An arginine stands out from a helix of the DUF4142 domain-containing protein of Paucibacter aquatile, with another arginine one turn away. Around them lies a mostly helical site that mixes charged, polar and oily side chains. The binder facing it is a nanobody of 125 residues. Every structure and binding effect described here is computed, and none has been measured.

Target: MLLRHLAALSSLAWALSSAASESVSGVAPQAIECARAKYQRHVRAQQQWQHGLAALIVRTDGQYKDLAAEQLRQQLRNIEINQLVVEHLLNRKTAVLMLDARPTNEWPDLLDRKEQAALLASSSRYAELSAQSRAERQAAASAGRSSNSEALGALVRGFSTTSPAYQALLAELSATLAELRQPGCAWQNPRR

Starting nanobody: QVQLVESGGGSVQAGGSLRLSCAASGYTRSIKIMGWFRQAPGKEREGVAALMTSDGIAYYADSVKGRFTVSLDNAKNTVYLQMNSLKPEDTALYYCAASRSQNMWVLSPSLYDYWGQGTQVTVSA

Predicted starting complex, target first:
Amino acid sequence: MLLRHLAALSSLAWALSSAASESVSGVAPQAIECARAKYQRHVRAQQQWQHGLAALIVRTDGQYKDLAAEQLRQQLRNIEINQLVVEHLLNRKTAVLMLDARPTNEWPDLLDRKEQAALLASSSRYAELSAQSRAERQAAASAGRSSNSEALGALVRGFSTTSPAYQALLAELSATLAELRQPGCAWQNPRR
Amino acid sequence: QVQLVESGGGSVQAGGSLRLSCAASGYTRSIKIMGWFRQAPGKEREGVAALMTSDGIAYYADSVKGRFTVSLDNAKNTVYLQMNSLKPEDTALYYCAASRSQNMWVLSPSLYDYWGQGTQVTVSA
Repeated sequence: MLLRHLAALSSLAWALSSAASESVSGVAPQAIECARAKYQRHVRAQQQWQHGLAALIVRTDGQYKDLAAEQLRQQLRNIEINQLVVEHLLNRKTAVLMLDARPTNEWPDLLDRKEQAALLASSSRYAELSAQSRAERQAAASAGRSSNSEALGALVRGFSTTSPAYQALLAELSATLAELRQPGCAWQNPRR
Repeated sequence: QVQLVESGGGSVQAGGSLRLSCAASGYTRSIKIMGWFRQAPGKEREGVAALMTSDGIAYYADSVKGRFTVSLDNAKNTVYLQMNSLKPEDTALYYCAASRSQNMWVLSPSLYDYWGQGTQVTVSA
């Protein structure tokens, strides 16, 4: 009879006192795939929101065309950065228990400094996008970006009371995020 | 899930200085930007200064550059606004704000998720 994993049971108190690792080892592959699909829906909703908002800005006042395009590009990059973070966290199978209990917009926040260093070392795309984001922030801070940015912010703030199109975009995003807020991936055990 | 509490407001003569503080509590690791805004009577709320929590890069409205400095104490989750060379036109209710999002519009109020109660700053001639 071959050696079974029952030798790990010689640490019965460890296995049970390490219940976090055993309860973590109880995470089904389906739970990880469920969480991945959940975040992919989050990414699509965020992208649709950003595209819709940029289009609404330009349609409302064409003088902001270039600023709106710049904001759109920066936000789409931030969405990709967050997606890379979440994929990294999901590769650590224990993370699905912590992630699924939280709203999807909070999932990237679980990246601590140690995991960020690991992601920087393992993903040239994450490193590239992060460096671009920092460089653009530094340039904007040095240039003192201007009253047009503040005016665009005021325009967008006004949409909440003046634009049915904005209200529809926001309602779509909010509805999707509310559905995704429900924990349901890690709780695929019907005996719970 | 984030609470912001401002302090340090008050009255001062023109040319004077004040230091505002904003202590953040709750789930503060979600905060990507902390900002200071102000609203004078009869005016819209405007961005004054903001700071990225990840790297400390700071942004200033043109009207306060060289006079105001924003800083962050990560250990205390507290952002400060040092206001020097104060002018009567700096008189306003000053708000601390925090955003969970990164974007280039760091001085736009609409991009902030959390707001403090405000603290009054009055600068007399």

Residues are numbered sequentially along each chain, rather than by an antibody scheme. Each trial makes an edit to the running best, which begins as the starting nanobody.

Problem: The binder's W105, in CDR3, rests against target L67, Q71, S149 and L152. Does W105Y confer improved predicted recognition of the target?

Solution: No; predicted recognition is essentially unaffected, and the edit is not kept. Tyrosine holds on to target S149 alone. A smaller aromatic ring apparently serves well enough here, despite its shorter reach.

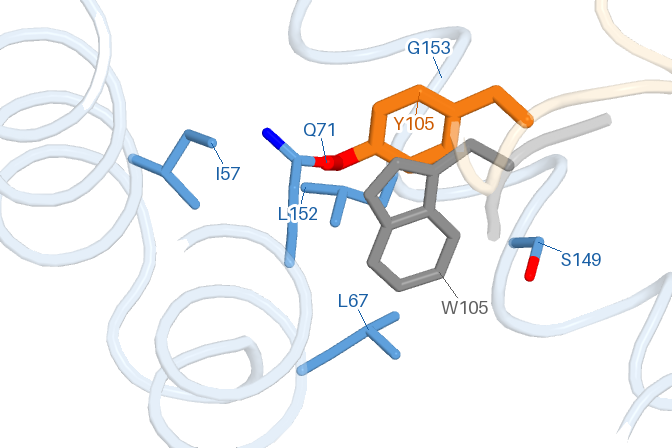
W105Y near target L67, Q71, S149 and L152, with the old side chain gray, the new one orange and target residues blue. Dashes in these pictures mark polar contacts in a single prediction; the text follows the consensus of the predictions, so the two can differ.

Problem: W105K puts a charged chain where the tryptophan covers that same patch of the target. What verdict would you give it for predicted binding?

Solution: Strongly unfavourable; predicted binding falls sharply, and the nanobody has no reliable placement. Since tyrosine is tolerated, the patch probably needs a broad ring, which a thin, charged lysine cannot imitate beside the target's leucines.

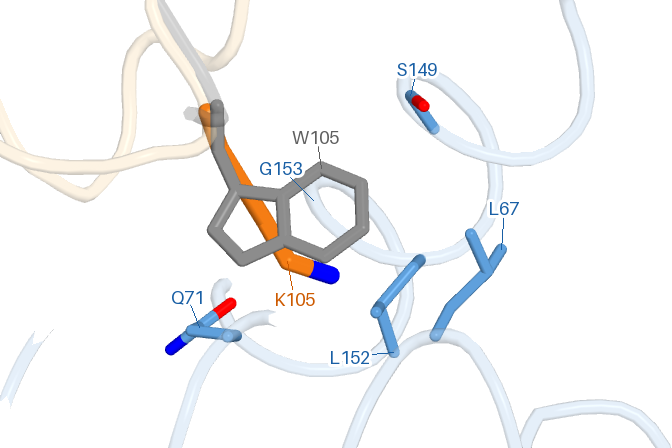
W105K overlaid on the earlier pose, near target L67, Q71 and L152.

Problem: The binder's Y27, in CDR1, grazes target R102, E106 and D109. Is the target predicted to be bound less tightly after Y27N?

Solution: No, about equally tightly in the model. Asparagine finds no lasting partner, and CDR3 loses its contacts with target N78, Q74 and L67. These seem dispensable, as does the tyrosine's light touch. The running best stands.

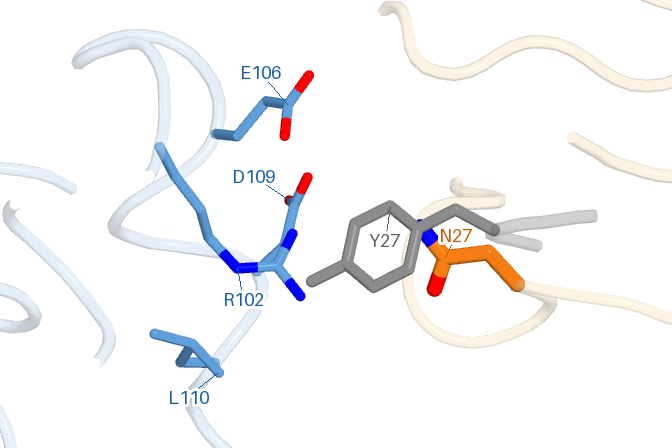
Y27N beside target R102, E106 and D109.

Problem: The binder's P109, in CDR3, only brushes target R157. Does P109L improve predicted recognition?

Solution: No; the prediction hardly moves, and proline stays. Leucine makes no stable contact with the target, so its extra oily surface probably goes unused in this pose.

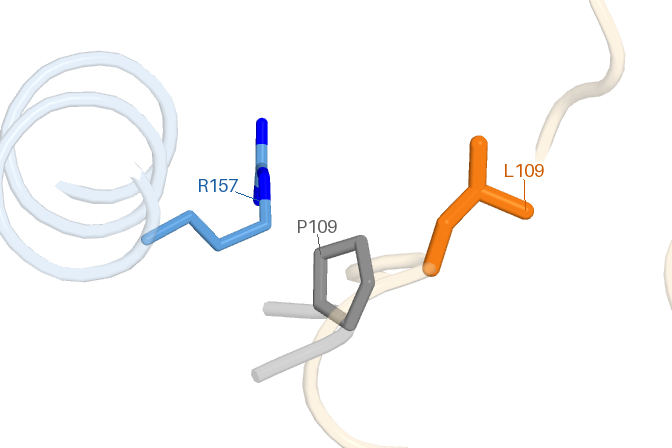
P109L near target R157.

Problem: The binder's D55, in CDR2, lies against target R134 and forms salt bridges with both R134 and R137. What verdict would you give D55S for predicted binding?

Solution: Very unfavourable; predicted binding drops steeply, with no dependable pose. Serine can form hydrogen bonds, but it has no negative charge to offer the neighbouring arginines, which is the likely problem.

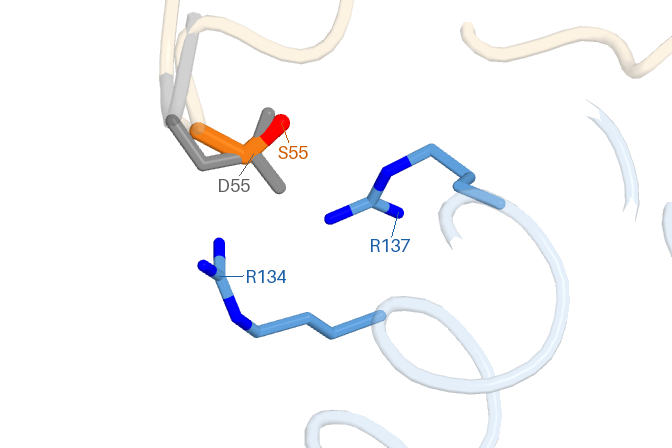
D55S overlaid on the earlier pose, by target R134 and R137.

Problem: The binder's K32, in CDR1, forms a salt bridge with target D109. Is the target expected to be bound less tightly after K32G?

Solution: Yes, far less tightly by prediction, and the complex becomes uncertain. Glycine removes the positive partner of the target's aspartate. It may also loosen the loop, and this trial cannot separate those effects.

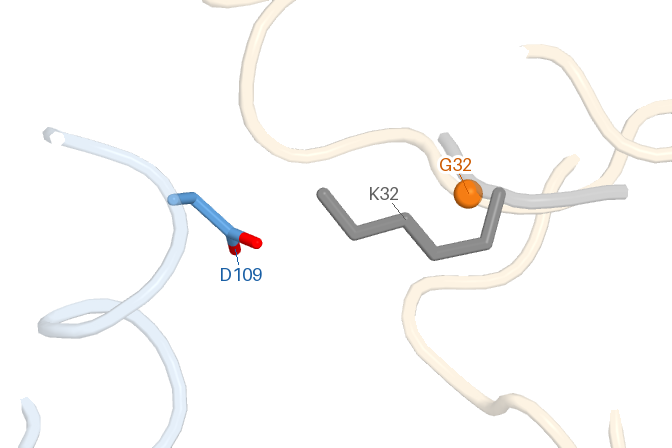
K32G opposite target D109.

Problem: The binder's Y59, in CDR2, lies across target R137, A140 and A141 and hydrogen-bonds to the backbone of R137. Does Y59R confer improved predicted recognition?

Solution: No, predicted recognition worsens greatly, and no convincing pose emerges. The target's small alanines leave a flat stretch of helix that suits a ring. Arginine probably covers it poorly while bringing a like charge close to target R137.

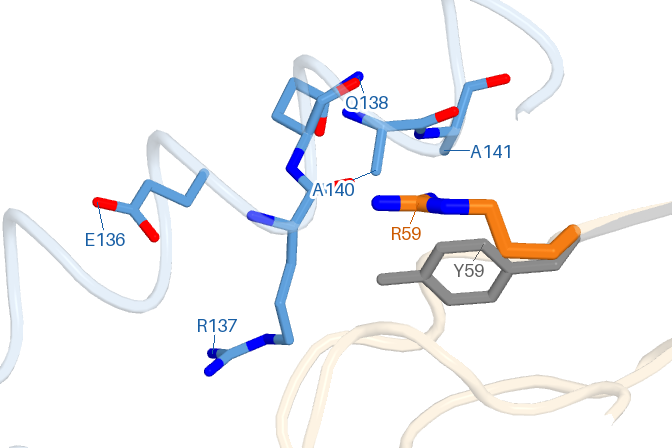
Y59R overlaid on the earlier pose, near target R137, A140 and A141.

Problem: D55Q swaps the aspartate that bridges target R134 and R137 for a longer amide. What is your verdict on predicted binding?

Solution: Strongly unfavourable; predicted binding goes far down, and the placement is again unreliable. Glutamine has more reach than serine but is just as neutral, suggesting that hydrogen bonding cannot replace the charge.

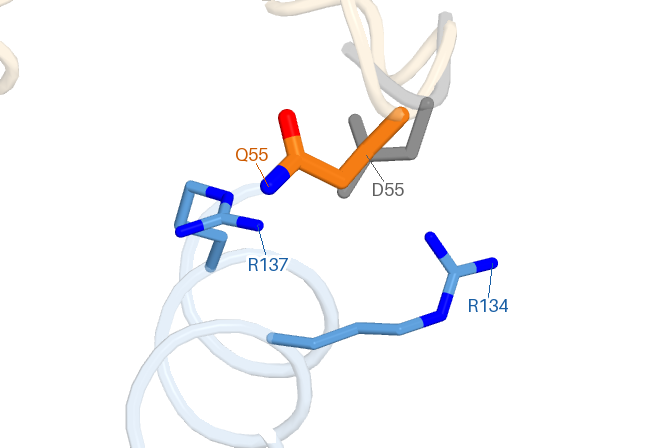
D55Q overlaid on the earlier pose, by target R134 and R137.

Problem: The binder's R100, in CDR3, makes glancing contact with target N105. Will the target be bound less tightly in the model after R100I?

Solution: No, predicted binding is about equally tight, and the edit is set aside. Isoleucine has no persistent contact, though binder Y27 settles against target E106 and binder L107 against target S146. The arginine seems to contribute little.

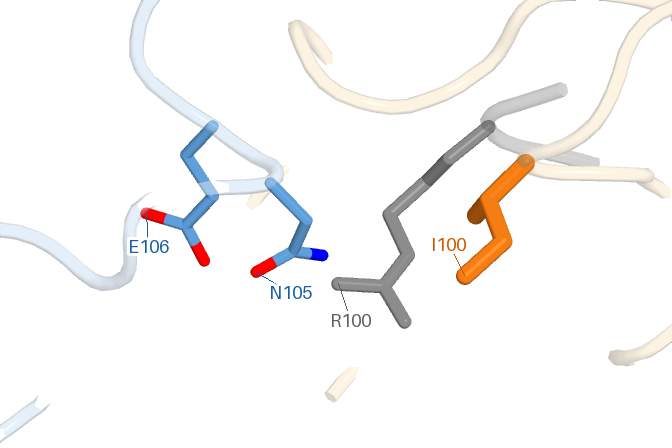
R100I near target N105 and E106.

Problem: D55G removes the side chain that pairs with target R134 and R137. Does it confer improved predicted recognition?

Solution: No, predicted recognition is much worse, with no trustworthy pose. Glycine is too small to crowd the arginines, so the missing carboxylate is again the likeliest cause.

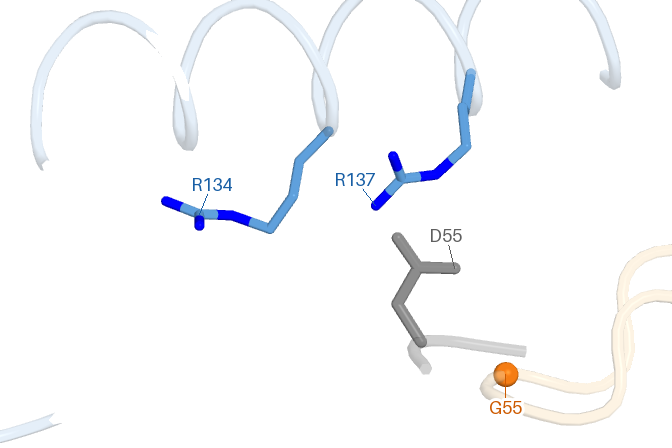
D55G overlaid on the earlier pose, by target R134 and R137.

Problem: The binder's L107, in CDR3, just skims target E150. What verdict would you give L107Y for predicted binding?

Solution: Favourable; predicted binding goes up, and this becomes the running best. Tyrosine lies against R145 in a target loop, and the pose shifts. The backbone of binder G47 gains a hydrogen bond to R145, and binder M104 meets target R137, while binder I57 leaves target R134 and binder W105 leaves target S149. Aromatic rings pair well with arginine, which plausibly explains the gain, although the shift may contribute too.

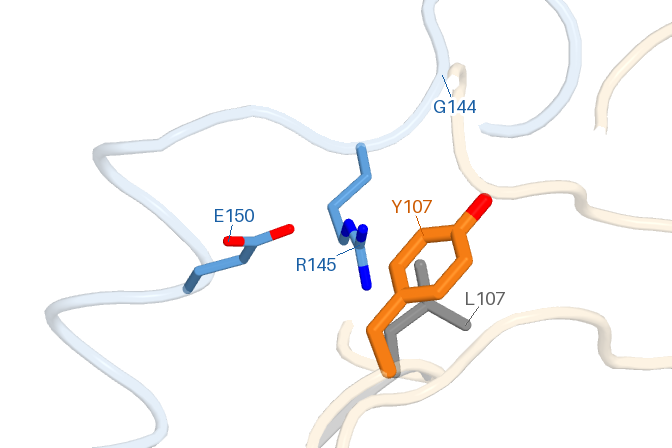
L107Y beside target G144, R145 and E150.

Problem: With L107Y carried forward, the binder's R100 still only grazes target N105. Is the target predicted to be bound less tightly after R100Q?

Solution: No, about as tightly in the model, so arginine remains. Glutamine finds no regular partner. Binder W105 gains contact with target G153, and binder Y27 loses contact with target R102. With oily and polar replacements both tolerated, this position looks peripheral.

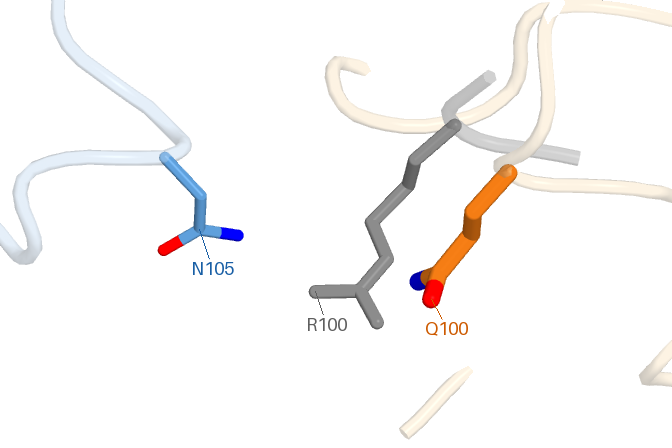
R100Q near target N105.

Problem: The binder's P109 lightly touches target R157 in the L107Y design too. Does P109L improve predicted recognition on this background?

Solution: No, predicted recognition worsens, and the edit is dropped. Leucine now rests on target R157, but the hydrogen bond from binder G47 to target R145 disappears. Proline's rigidity may help hold CDR3 in the shifted pose. An edit that is neutral in one design can be costly in a close relative.

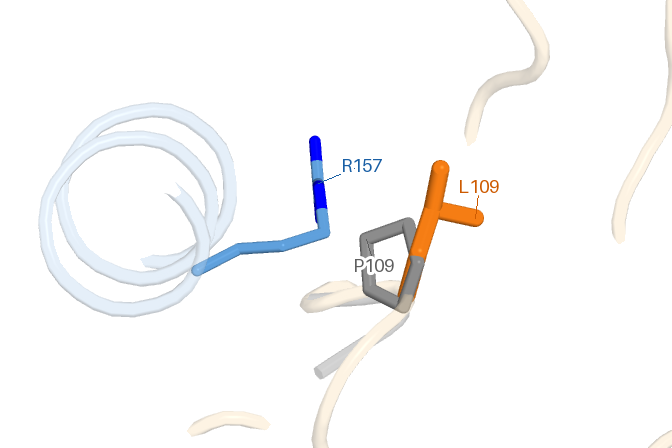
P109L beside target R157.

Problem: The binder's M52, in CDR2, leans on target R137. What verdict would you give M52F for predicted binding?

Solution: Favourable; predicted binding rises, and M52F joins L107Y in the running best. Phenylalanine keeps the contact with target R137, where a flat, rigid ring probably fits better than flexible methionine. Binder I57 returns to target R134, binder N103 hydrogen-bonds to target Q75, and binder W105 reaches target G153. The backbone hydrogen bonds from binder G47 to target R145 and from binder Q102 to target N78 are lost, so neither appears essential.

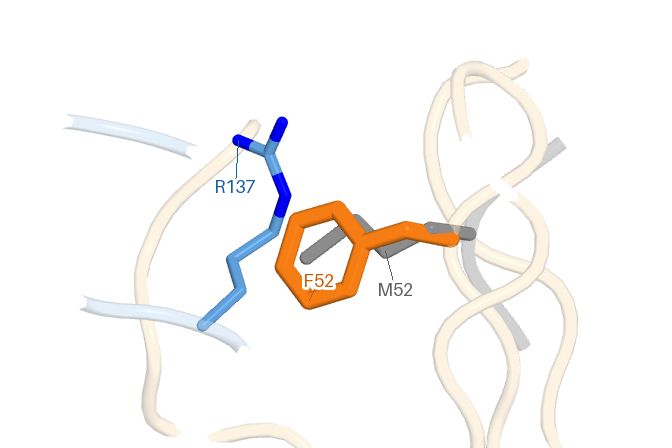
M52F beside target R137.

Problem: In the L107Y+M52F design, the binder's D55 still forms salt bridges with target R134 and R137. Is the target expected to be bound less tightly after D55P?

Solution: Yes, much less tightly by prediction, and the pose is no longer dependable. Proline may strain the loop, but like serine, glutamine and glycine it lacks the negative charge, the simplest explanation for all of them.

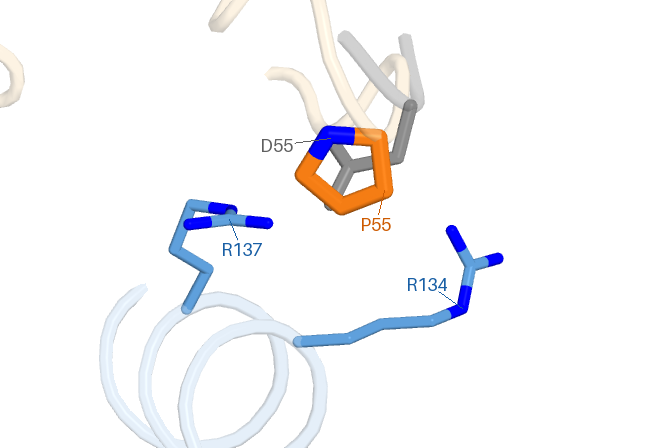
D55P overlaid on the earlier pose, by target R134 and R137.

Problem: The binder's S108, in CDR3, sits at the fringe of target E150 and R157. Does S108L confer improved predicted recognition?

Solution: No, predicted recognition worsens, and serine stays. Leucine meets target G153, and binder Q102 regains its backbone hydrogen bond to target N78. However, binder I57 slips off target R134, and binder N103 loses its bond to target Q75. The added bulk may nudge the nanobody out of its better fit.

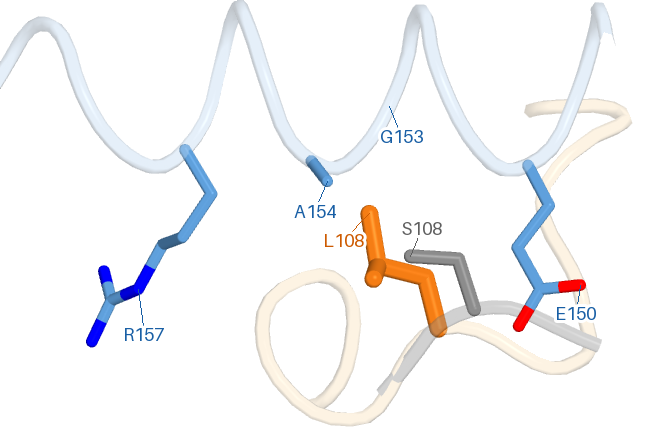
S108L near target E150, G153 and R157.

The best design overall is L107Y+M52F. It is predicted to bind far better than the starting nanobody, and its interface is modelled with confidence.

Final nanobody: QVQLVESGGGSVQAGGSLRLSCAASGYTRSIKIMGWFRQAPGKEREGVAALFTSDGIAYYADSVKGRFTVSLDNAKNTVYLQMNSLKPEDTALYYCAASRSQNMWVYSPSLYDYWGQGTQVTVSA

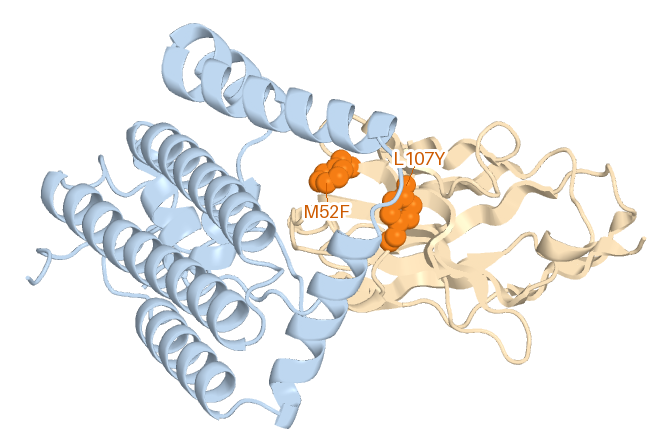
The whole final complex, with the target pale blue, the binder pale orange and the changed side chains as orange spheres.

What the predictions favour for this target is charge matching backed by aromatic rings. Target R137 is the hub. It pairs with binder D55, which also bridges to target R134, and is surrounded by binder F52, I57, Y59 and M104. Keep the acid at binder position 55, a ring at 52 and the tyrosine at 59. Opposite target D109, keep the positive K32, which binder Y27 and R29 accompany in the final model.

In CDR3, the predictions favour an aromatic at 105, where the final tryptophan lies against target Q71, L152, G153 and V156, and a tyrosine at 107, against target R145 and E150. Binder positions 27 and 100 tolerate the replacements tried, with no gain. Avoid neutralising binder D55, stripping away K32, or trading the rings at 59 and 105 for positive side chains. With Y107 in place, also avoid leucine at 108 or 109, where a new local contact comes with weaker predicted binding overall.